# Reshaping a nanobody interface against a plasmid stabilization protein

The target is a plasmid stabilization protein from the Bacteroidota/Chlorobiota group, possibly a single domain of it, and the binder is a 124-residue nanobody. All structures and binding effects here come from computation and would have to be confirmed by experiment.

Target sequence: MYSIEVKKSALKELAQITLPYSRKIVEAIDNLATNPRPEGVKKLKGEEAFRIRVADYRIIYTIEDVIKIVEVQRIRHRKDAYKG

Starting nanobody: EVQLVESGGGLVQPGGSLRLSCAASGRISSILDMGWYRQAPGKGRELVAGIVVASGNIGYADSVKGRFTISRDNAKNTLYLQMNSLRPEDTAVYYCAFVIPDDAGDSYVLEDYWGQGTLVTVSS

This is the structural model for those sequences.
Amino acid sequence: MYSIEVKKSALKELAQITLPYSRKIVEAIDNLATNPRPEGVKKLKGEEAFRIRVADYRIIYTIEDVIKIVEVQRIRHRKDAYKG
Amino acid sequence: EVQLVESGGGLVQPGGSLRLSCAASGRISSILDMGWYRQAPGKGRELVAGIVVASGNIGYADSVKGRFTISRDNAKNTLYLQMNSLRPEDTAVYYCAFVIPDDAGDSYVLEDYWGQGTLVTVSS
Repeated sequence: MYSIEVKKSALKELAQITLPYSRKIVEAIDNLATNPRPEGVKKLKGEEAFRIRVADYRIIYTIEDVIKIVEVQRIRHRKDAYKG
Repeated sequence: EVQLVESGGGLVQPGGSLRLSCAASGRISSILDMGWYRQAPGKGRELVAGIVVASGNIGYADSVKGRFTISRDNAKNTLYLQMNSLRPEDTAVYYCAFVIPDDAGDSYVLEDYWGQGTLVTVSS
């Protein structure tokens, strides 16, 4: 089972997302502890990170398999093409 | 450790009202969201109403809009659900839940706390 951590910047992004999507995202993040590479996951090009989708949101995270840590890097709506 | 205790459930006639309370105790540094969930016999657990704390966004299930009102008391870390115009299909065990981010240095661990539930029965 992997430990789940969320970067402080990603938590701030999550805190602005409305229900029910914010709770669905929390549940998806929790599920990464038992399956860090779920159905539909994509490894990002140009970044050592993975992406899963929850509705119109994308959760970007890293996996450290040796120490079994998943860290959520950022959470973005698909229509928000700008970073930051 | 954070503990959540629900109260206010009971037997009520259709069209009646109940007010549920959820008292949180323990060390609470911050809260990401708070919510009321219910589980009817033989069904999965569903969100009834919730609050995203930082934004103040409130969400309701379509089945309860206009009848239920979620509110909270920040000073006491208490969450409320006012349930009006109750129907037999509202019969369920009602749970409160908080998501609490715990500081882990330069990141957070999200902790999901649930109460033990309070039974609401709507029957004539």

Residues are numbered sequentially along each chain, not by an antibody scheme.

The starting design sits across a helical face of the target and the edge of a neighboring strand. In CDR1, Leu32 rests against the target's Leu11, Leu14 and Ala15, while in CDR2, Val52 and Asn57 reach the stretch from Ala15 to Leu19. CDR3 runs along the strand, where Tyr108 pairs backbone to backbone with the target's Val6. The target's Arg23 forms salt bridges with the binder's Asp33 and Asp112 and a hydrogen bond with framework Tyr37.

Each round makes one or two substitutions in the current lead, the best design so far, and compares the variant with it.

## Round 1: Asp103→Glu + Leu110→Tyr

Both positions are in CDR3. Asp103 only grazes the target's Lys8, and Leu110 lies against Val6 on the target's strand.

Predicted binding is sharply reduced, and the starting design remains the lead. No reliable pose emerges, so the new contacts are unknown. Tyrosine may be too bulky and polar for the spot beside Val6, but its effect cannot be separated from that of the longer acid.

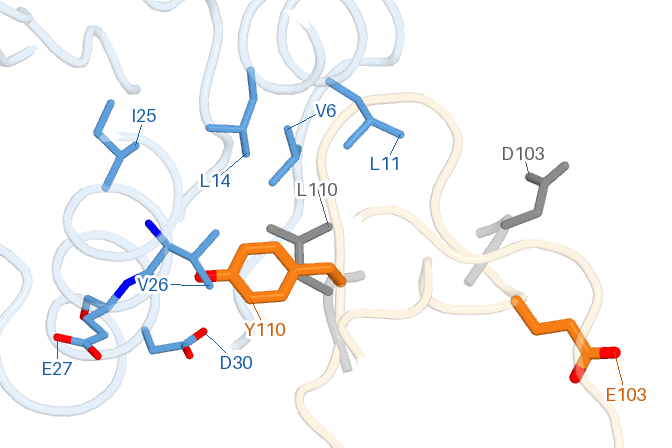
Leu110→Tyr and Asp103→Glu laid onto the earlier pose near target Val6, Leu11 and Val26, with old side chains gray, new ones orange and target residues blue. These views use one predicted model apiece and draw its polar contacts as dashes; only those that persist from model to model count as bonds in the text.

## Round 2: Asn57→Met

In CDR2, Asn57 touches the target's Thr18 and hydrogen-bonds to the backbone of Leu19.

The variant scores below the lead and is dropped. Methionine lies along the target's Gln16, Ile17 and Thr18, but it has no amide to make the hydrogen bond. The wider contact apparently does not repay the loss of that polar link.

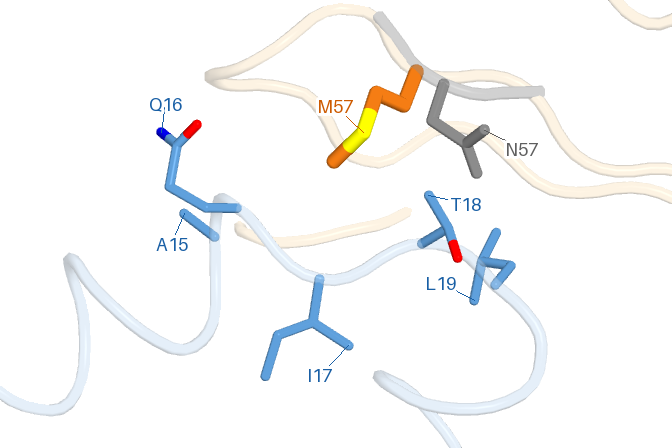
Asn57→Met beside target residues Ala15 to Leu19.

## Round 3: Leu32→Tyr + Leu110→Ala

Leu32 covers the target's nonpolar patch of Leu11, Leu14 and Ala15, and Leu110 contacts Val6.

This pair scores far below the lead, and its placement on the target is uncertain. Alanine would remove most of a hydrophobic side chain, while tyrosine would bring a hydroxyl to a greasy surface. Either could be costly.

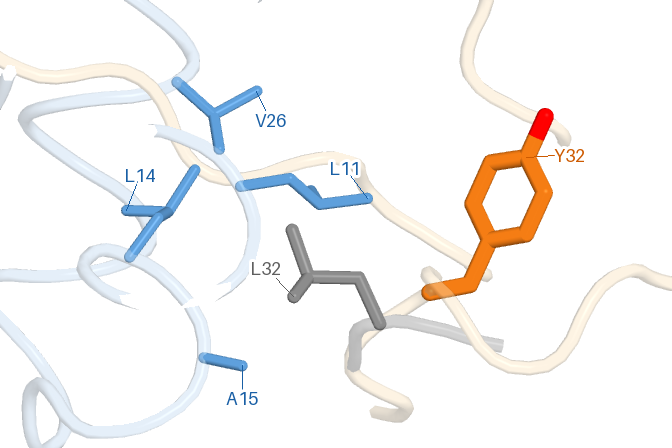
Leu32→Tyr laid onto the earlier pose, with target Leu11, Leu14, Ala15 and Val26.

## Round 4: Asn57→Tyr + Gly59→Arg

Both CDR2 residues face the target's Leu19. Asn57 bonds to its backbone and touches Thr18, and Gly59 just brushes it.

Predicted binding falls steeply, so neither change is kept. The complex cannot be modelled with confidence. Two large side chains may crowd this loop of the target, and the asparagine amide is again missing.

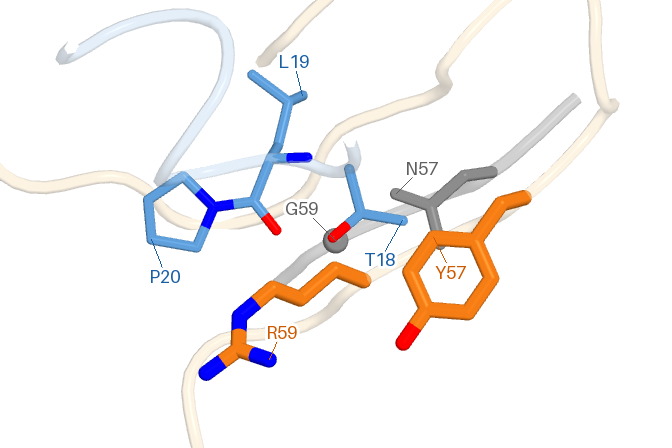
Asn57→Tyr and Gly59→Arg near target Thr18, Leu19 and Pro20.

## Round 5: Gly105→Ala + Ser107→Arg

In CDR3, the backbone of Gly105 hydrogen-bonds to the target's Lys8, and Ser107 hydrogen-bonds to Glu5.

The variant scores below the lead and is set aside. With no dependable pose, any explanation is tentative. Glycine permits backbone angles that alanine disfavors, which may matter in this loop, although the arginine could also be responsible.

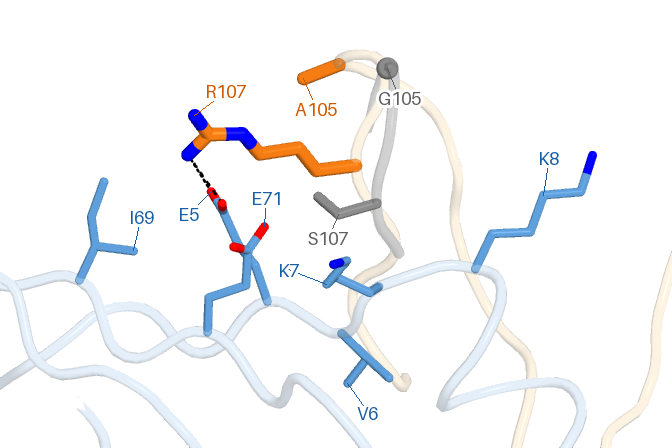
Ser107→Arg and Gly105→Ala near target Glu5, Lys7, Lys8 and Glu71.

## Round 6: Leu32→Ile + Ser107→Asp

Leu32 sits on the target's Leu11, Leu14 and Ala15, and Ser107 is the partner of its Glu5.

Predicted binding is greatly reduced, leaving the lead unchanged. Again the pose is unresolved. Aspartate would put a negative charge beside Glu5, a plausible source of repulsion, and isoleucine, branched close to the backbone, may fit the patch differently from leucine.

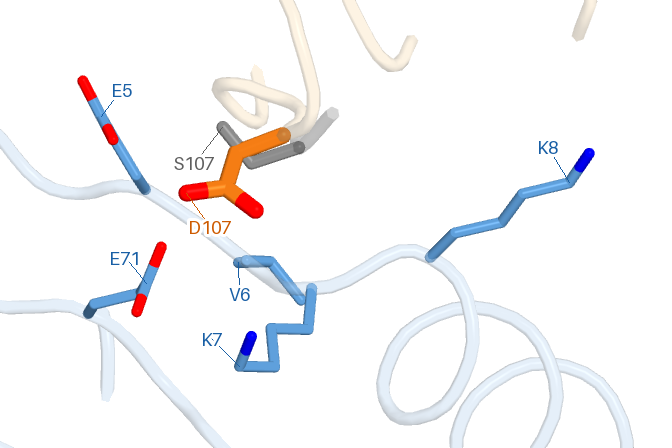
Ser107→Asp near target Glu5, Lys7 and Glu71.

## Round 7: Asp112→His

Asp112 in CDR3 forms a salt bridge with the target's Arg23, but it also lies close to the like charge of Asp30.

Predicted binding is improved, and the His112 variant becomes the current lead. Histidine gives up the salt bridge, and instead rests against Asp30 and hydrogen-bonds to it. The likely benefit is that a repulsion becomes an attraction, while Arg23 still has the binder's Asp33 as a partner. A salt bridge is worth judging together with the other charges around it.

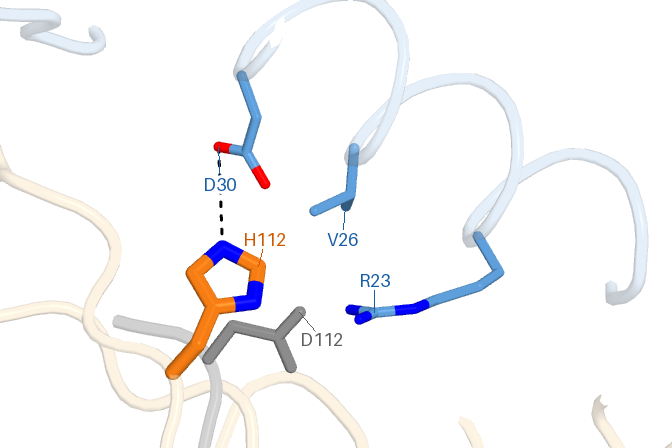
Asp112→His with target Arg23, Val26 and Asp30.

## Round 8: Val52→Thr + Pro101→Ala

Val52 in CDR2 contacts the target's Ala15 and Leu19, and Pro101 in CDR3 leans on Leu11.

The pair scores far below the lead and is discarded. Thr52 only skims the target's Leu19 and Ser22, and Ala101 makes no lasting contact. The binder also shifts: Val109 and Leu110 gain contacts with the strand at Glu5 and Ile4, but Leu32 leaves Leu14 and Ala15, and Asn57 loses its hydrogen bond. Removing proline's rigid ring may loosen CDR3, though the two substitutions are not tested apart.

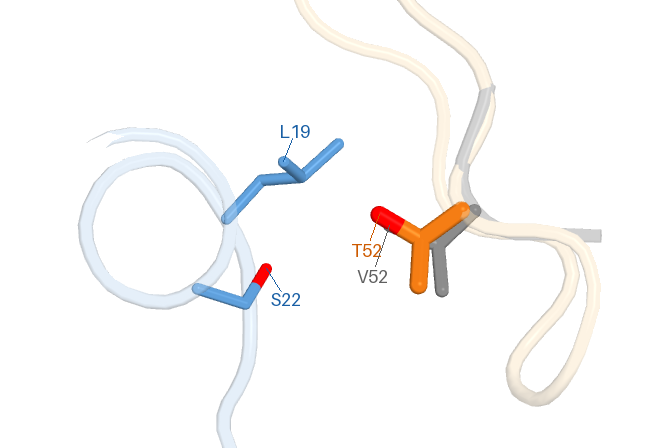
Val52→Thr near target Leu19 and Ser22, with the old binder laid onto the new pose.

## Round 9: Leu32→Tyr + Val52→Met

These binder residues share the target's Ala15. Leu32 also reaches Leu11 and Leu14, and Val52 reaches Leu19.

Predicted binding drops by a wide margin, and the lead stands. Tyr32 keeps the patch covered and bonds to the Ala15 backbone, while Met52 meets Leu19 and Ser22. The binder's Asp106 gains a backbone bond with Lys8, but Asn57 loses its bond to Leu19 and Pro101 parts from Leu11. Enlarging both neighbors may push other contacts out of place.

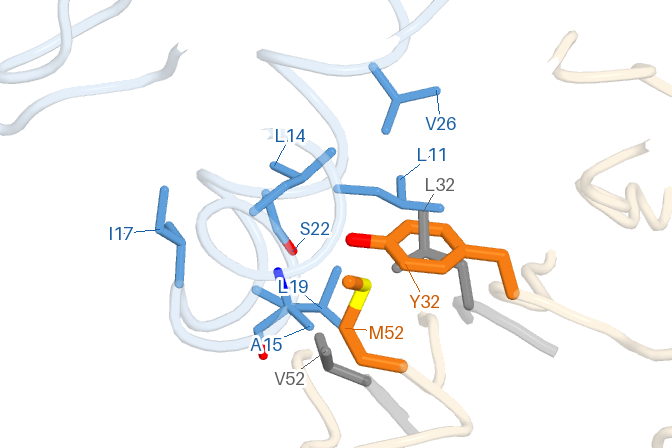
Leu32→Tyr and Val52→Met with target Leu11, Leu14, Ala15, Leu19 and Ser22.

## Round 10: Ile28→Thr + Leu32→Phe

In CDR1, Ile28 has no persistent contact with the target, whereas Leu32 lies on Leu11, Leu14 and Ala15.

This variant scores above the lead, and both substitutions are carried forward. Phe32 covers the same patch, and Thr28 stays clear of the target. Elsewhere, the binder's Ser55 now bonds to the Ala15 backbone and Leu110 reaches Leu11. A flat, nonpolar ring plausibly fills the site better than leucine, although a contribution from Thr28 cannot be excluded.

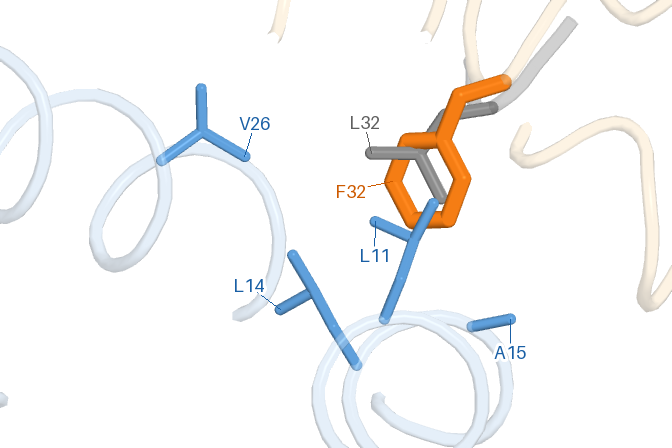
Leu32→Phe with target Leu11, Leu14, Ala15 and Val26.

## Round 11: Phe32→Trp + Tyr108→Phe

Phe32 occupies the nonpolar patch. Tyr108 pairs with the backbone of the target's Val6 and lies against Lys8 and Leu11.

Predicted binding is strongly reduced, and the lead keeps both original rings. Trp32 retains the patch contacts and extends to the target's Val26, and Phe108 does everything listed for tyrosine. The contacts do not explain the loss. Tryptophan may be oversized, or the tyrosine hydroxyl may matter in a way they do not show.

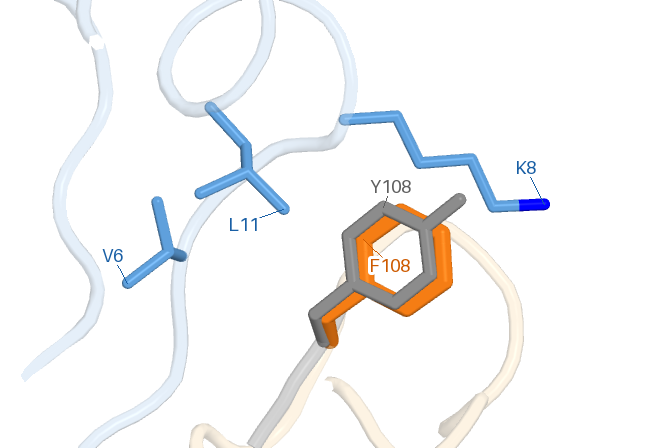
Tyr108→Phe with target Val6, Lys8 and Leu11.

## Round 12: Val99→Gln + Pro101→Val

In the current lead, CDR3's Val99 makes only glancing contact with the target's Arg23 and Val26, and Pro101 touches Leu11.

The variant scores below the lead and goes no further. Gln99 reaches Val26 and Val101 still meets Leu11. The binder's Leu110 gains a backbone bond with Ile4 but slips off Leu11. A polar amide may suit Val26 poorly, and CDR3 may again miss its proline.

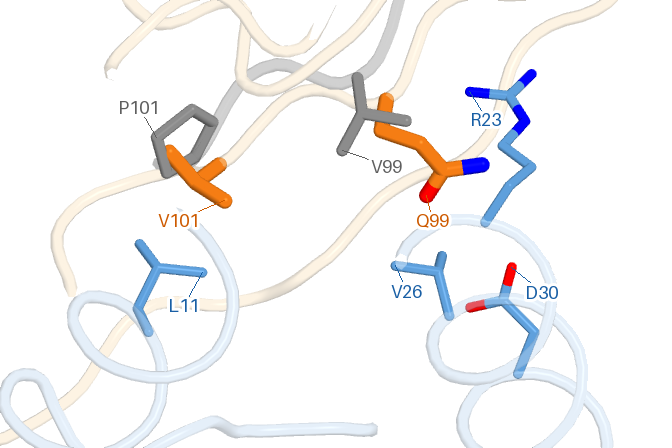
Val99→Gln and Pro101→Val with target Leu11, Arg23, Val26 and Asp30.

## Round 13: Asp103→Gln + Ser107→Lys

In the current lead, Asp103 forms a salt bridge with the target's Lys8, and Ser107 hydrogen-bonds to Glu5.

Predicted binding is essentially unchanged, so the lead is retained. Lys107 stretches along the target's Glu5, Lys7 and Glu71, forming a salt bridge with Glu71. Meanwhile Gln103 loses touch with the target, Gly105 loses its bond to Lys8, and Leu110 leaves Leu11. The gains and losses seem to cancel.

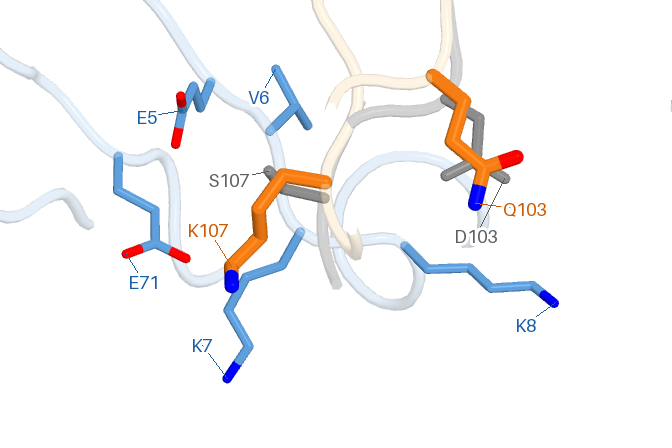
Ser107→Lys and Asp103→Gln with target Glu5, Lys7, Lys8 and Glu71.

## Round 14: Asp103→Ser + His112→Asp

Asp103 pairs with the target's Lys8, while His112 touches and hydrogen-bonds to Asp30.

The result scores far below the lead, with no trustworthy pose, and is not kept. Restoring aspartate at 112 presumably revives the repulsion from Asp30, in line with round 7. Serine at 103 also removes the charge that pairs with Lys8.

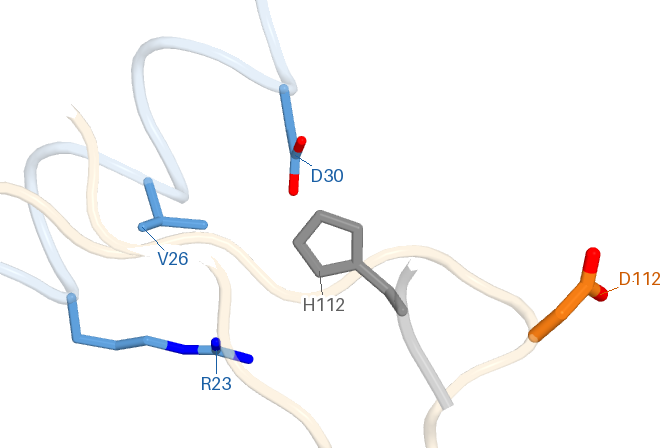
His112→Asp laid onto the earlier pose, with target Arg23, Val26 and Asp30.

## Round 15: Val52→Trp + His112→Val

Val52 rests on the target's Ala15 and Leu19, and His112 is bonded to Asp30.

A large fall in predicted binding leaves the lead in place. Trp52 contacts the target's Leu14, Ser22 and Val26 instead, and Val112 touches Asp30 but cannot hydrogen-bond to it. Val109 and Leu110 gain strand contacts, while Ser55 loses Ala15 and Leu110 loses Leu11. The bulky ring probably displaces the binder, and the lost polar bond may add to the cost.

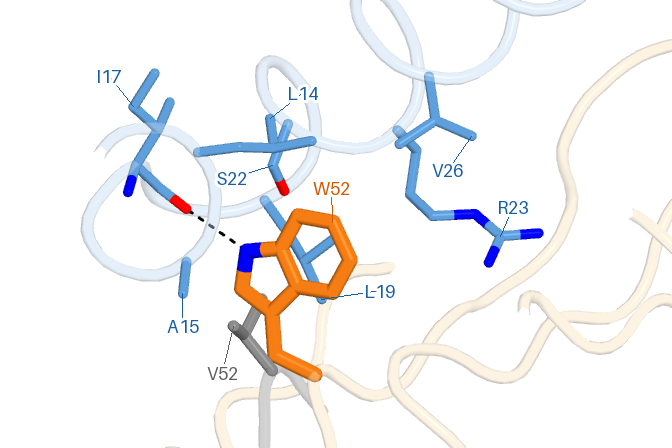
Val52→Trp among target Leu14, Ala15, Leu19, Ser22 and Val26.

## Round 16: Val52→Thr + Val99→Ile

Val52 contacts the target's Ala15 and Leu19, while Val99 hardly reaches Arg23 and Val26.

Predicted binding is improved, and this variant takes over as lead. Thr52 keeps the contact with Ala15, and Ile99 now sits firmly against Arg23 and Val26. Isoleucine's extra carbon plausibly fills a gap, although neither change is tested alone. Thr52 also appeared in round 8, so that loss probably owed more to Ala101 or to the surrounding sequence.

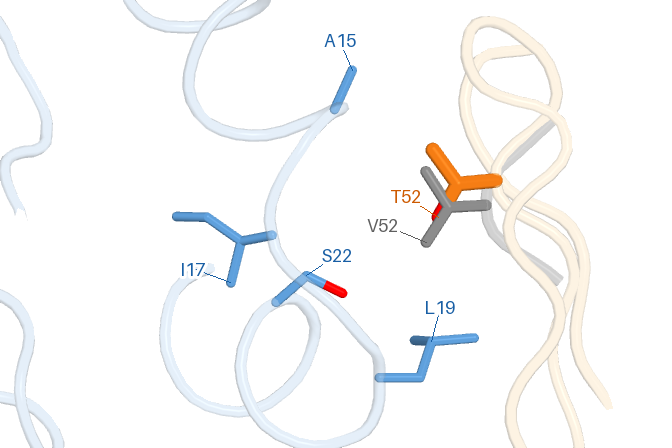
Val52→Thr near target Ala15, Ile17, Leu19 and Ser22.

## The final design

The best design is the round 16 variant, which carries Ile28→Thr + Leu32→Phe + Val52→Thr + Val99→Ile + Asp112→His. It scores far above the starting nanobody, and its interface is predicted with confidence.

Final nanobody: EVQLVESGGGLVQPGGSLRLSCAASGRTSSIFDMGWYRQAPGKGRELVAGITVASGNIGYADSVKGRFTISRDNAKNTLYLQMNSLRPEDTAVYYCAFIIPDDAGDSYVLEHYWGQGTLVTVSS

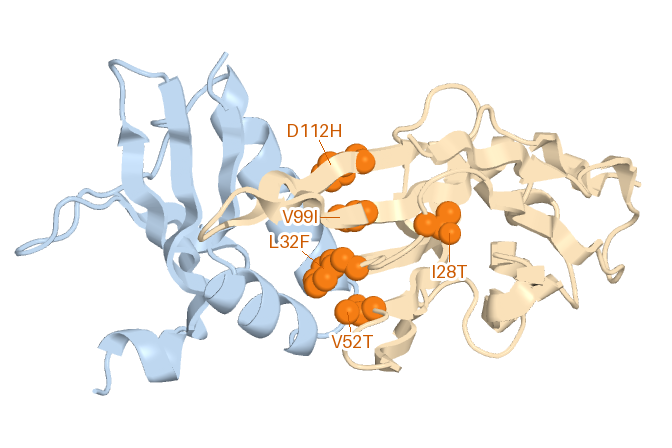
The final complex, with the target pale blue, the binder pale orange and the side chains that differ from the start as orange spheres.

## What this target wants from a binder

The predictions favor well-fitted nonpolar side chains on the target's helical face: phenylalanine at binder position 32 over Leu11, Leu14 and Ala15, isoleucine at 99 against Arg23 and Val26, and Pro101 and Leu110 beside Leu11. Position 52 does best with a small side chain, valine or threonine, next to Ala15.

Along the strand edge, the favored design keeps Tyr108 paired with the target's Val6, Ser107 bonded to Glu5, and Asp103, Gly105 and Asp106 engaging Lys8. The binder's Asp33 and Tyr37 hold Arg23, Leu47 covers Leu19 and Pro20, and Ser55 bonds to the Ala15 backbone. The clearest single lesson is at position 112, where a hydrogen-bonding histidine suits the target's Asp30 better than an acid does.

The predictions disfavor an acid at 112 and methionine in place of Asn57. More tentatively, since these changes came in pairs, they argue against an acid at 107, tyrosine or tryptophan at 32, bulky residues at 52, and replacing Pro101 or Leu110. Added contacts alone are a poor guide, because several variants gain them and still fall in predicted binding.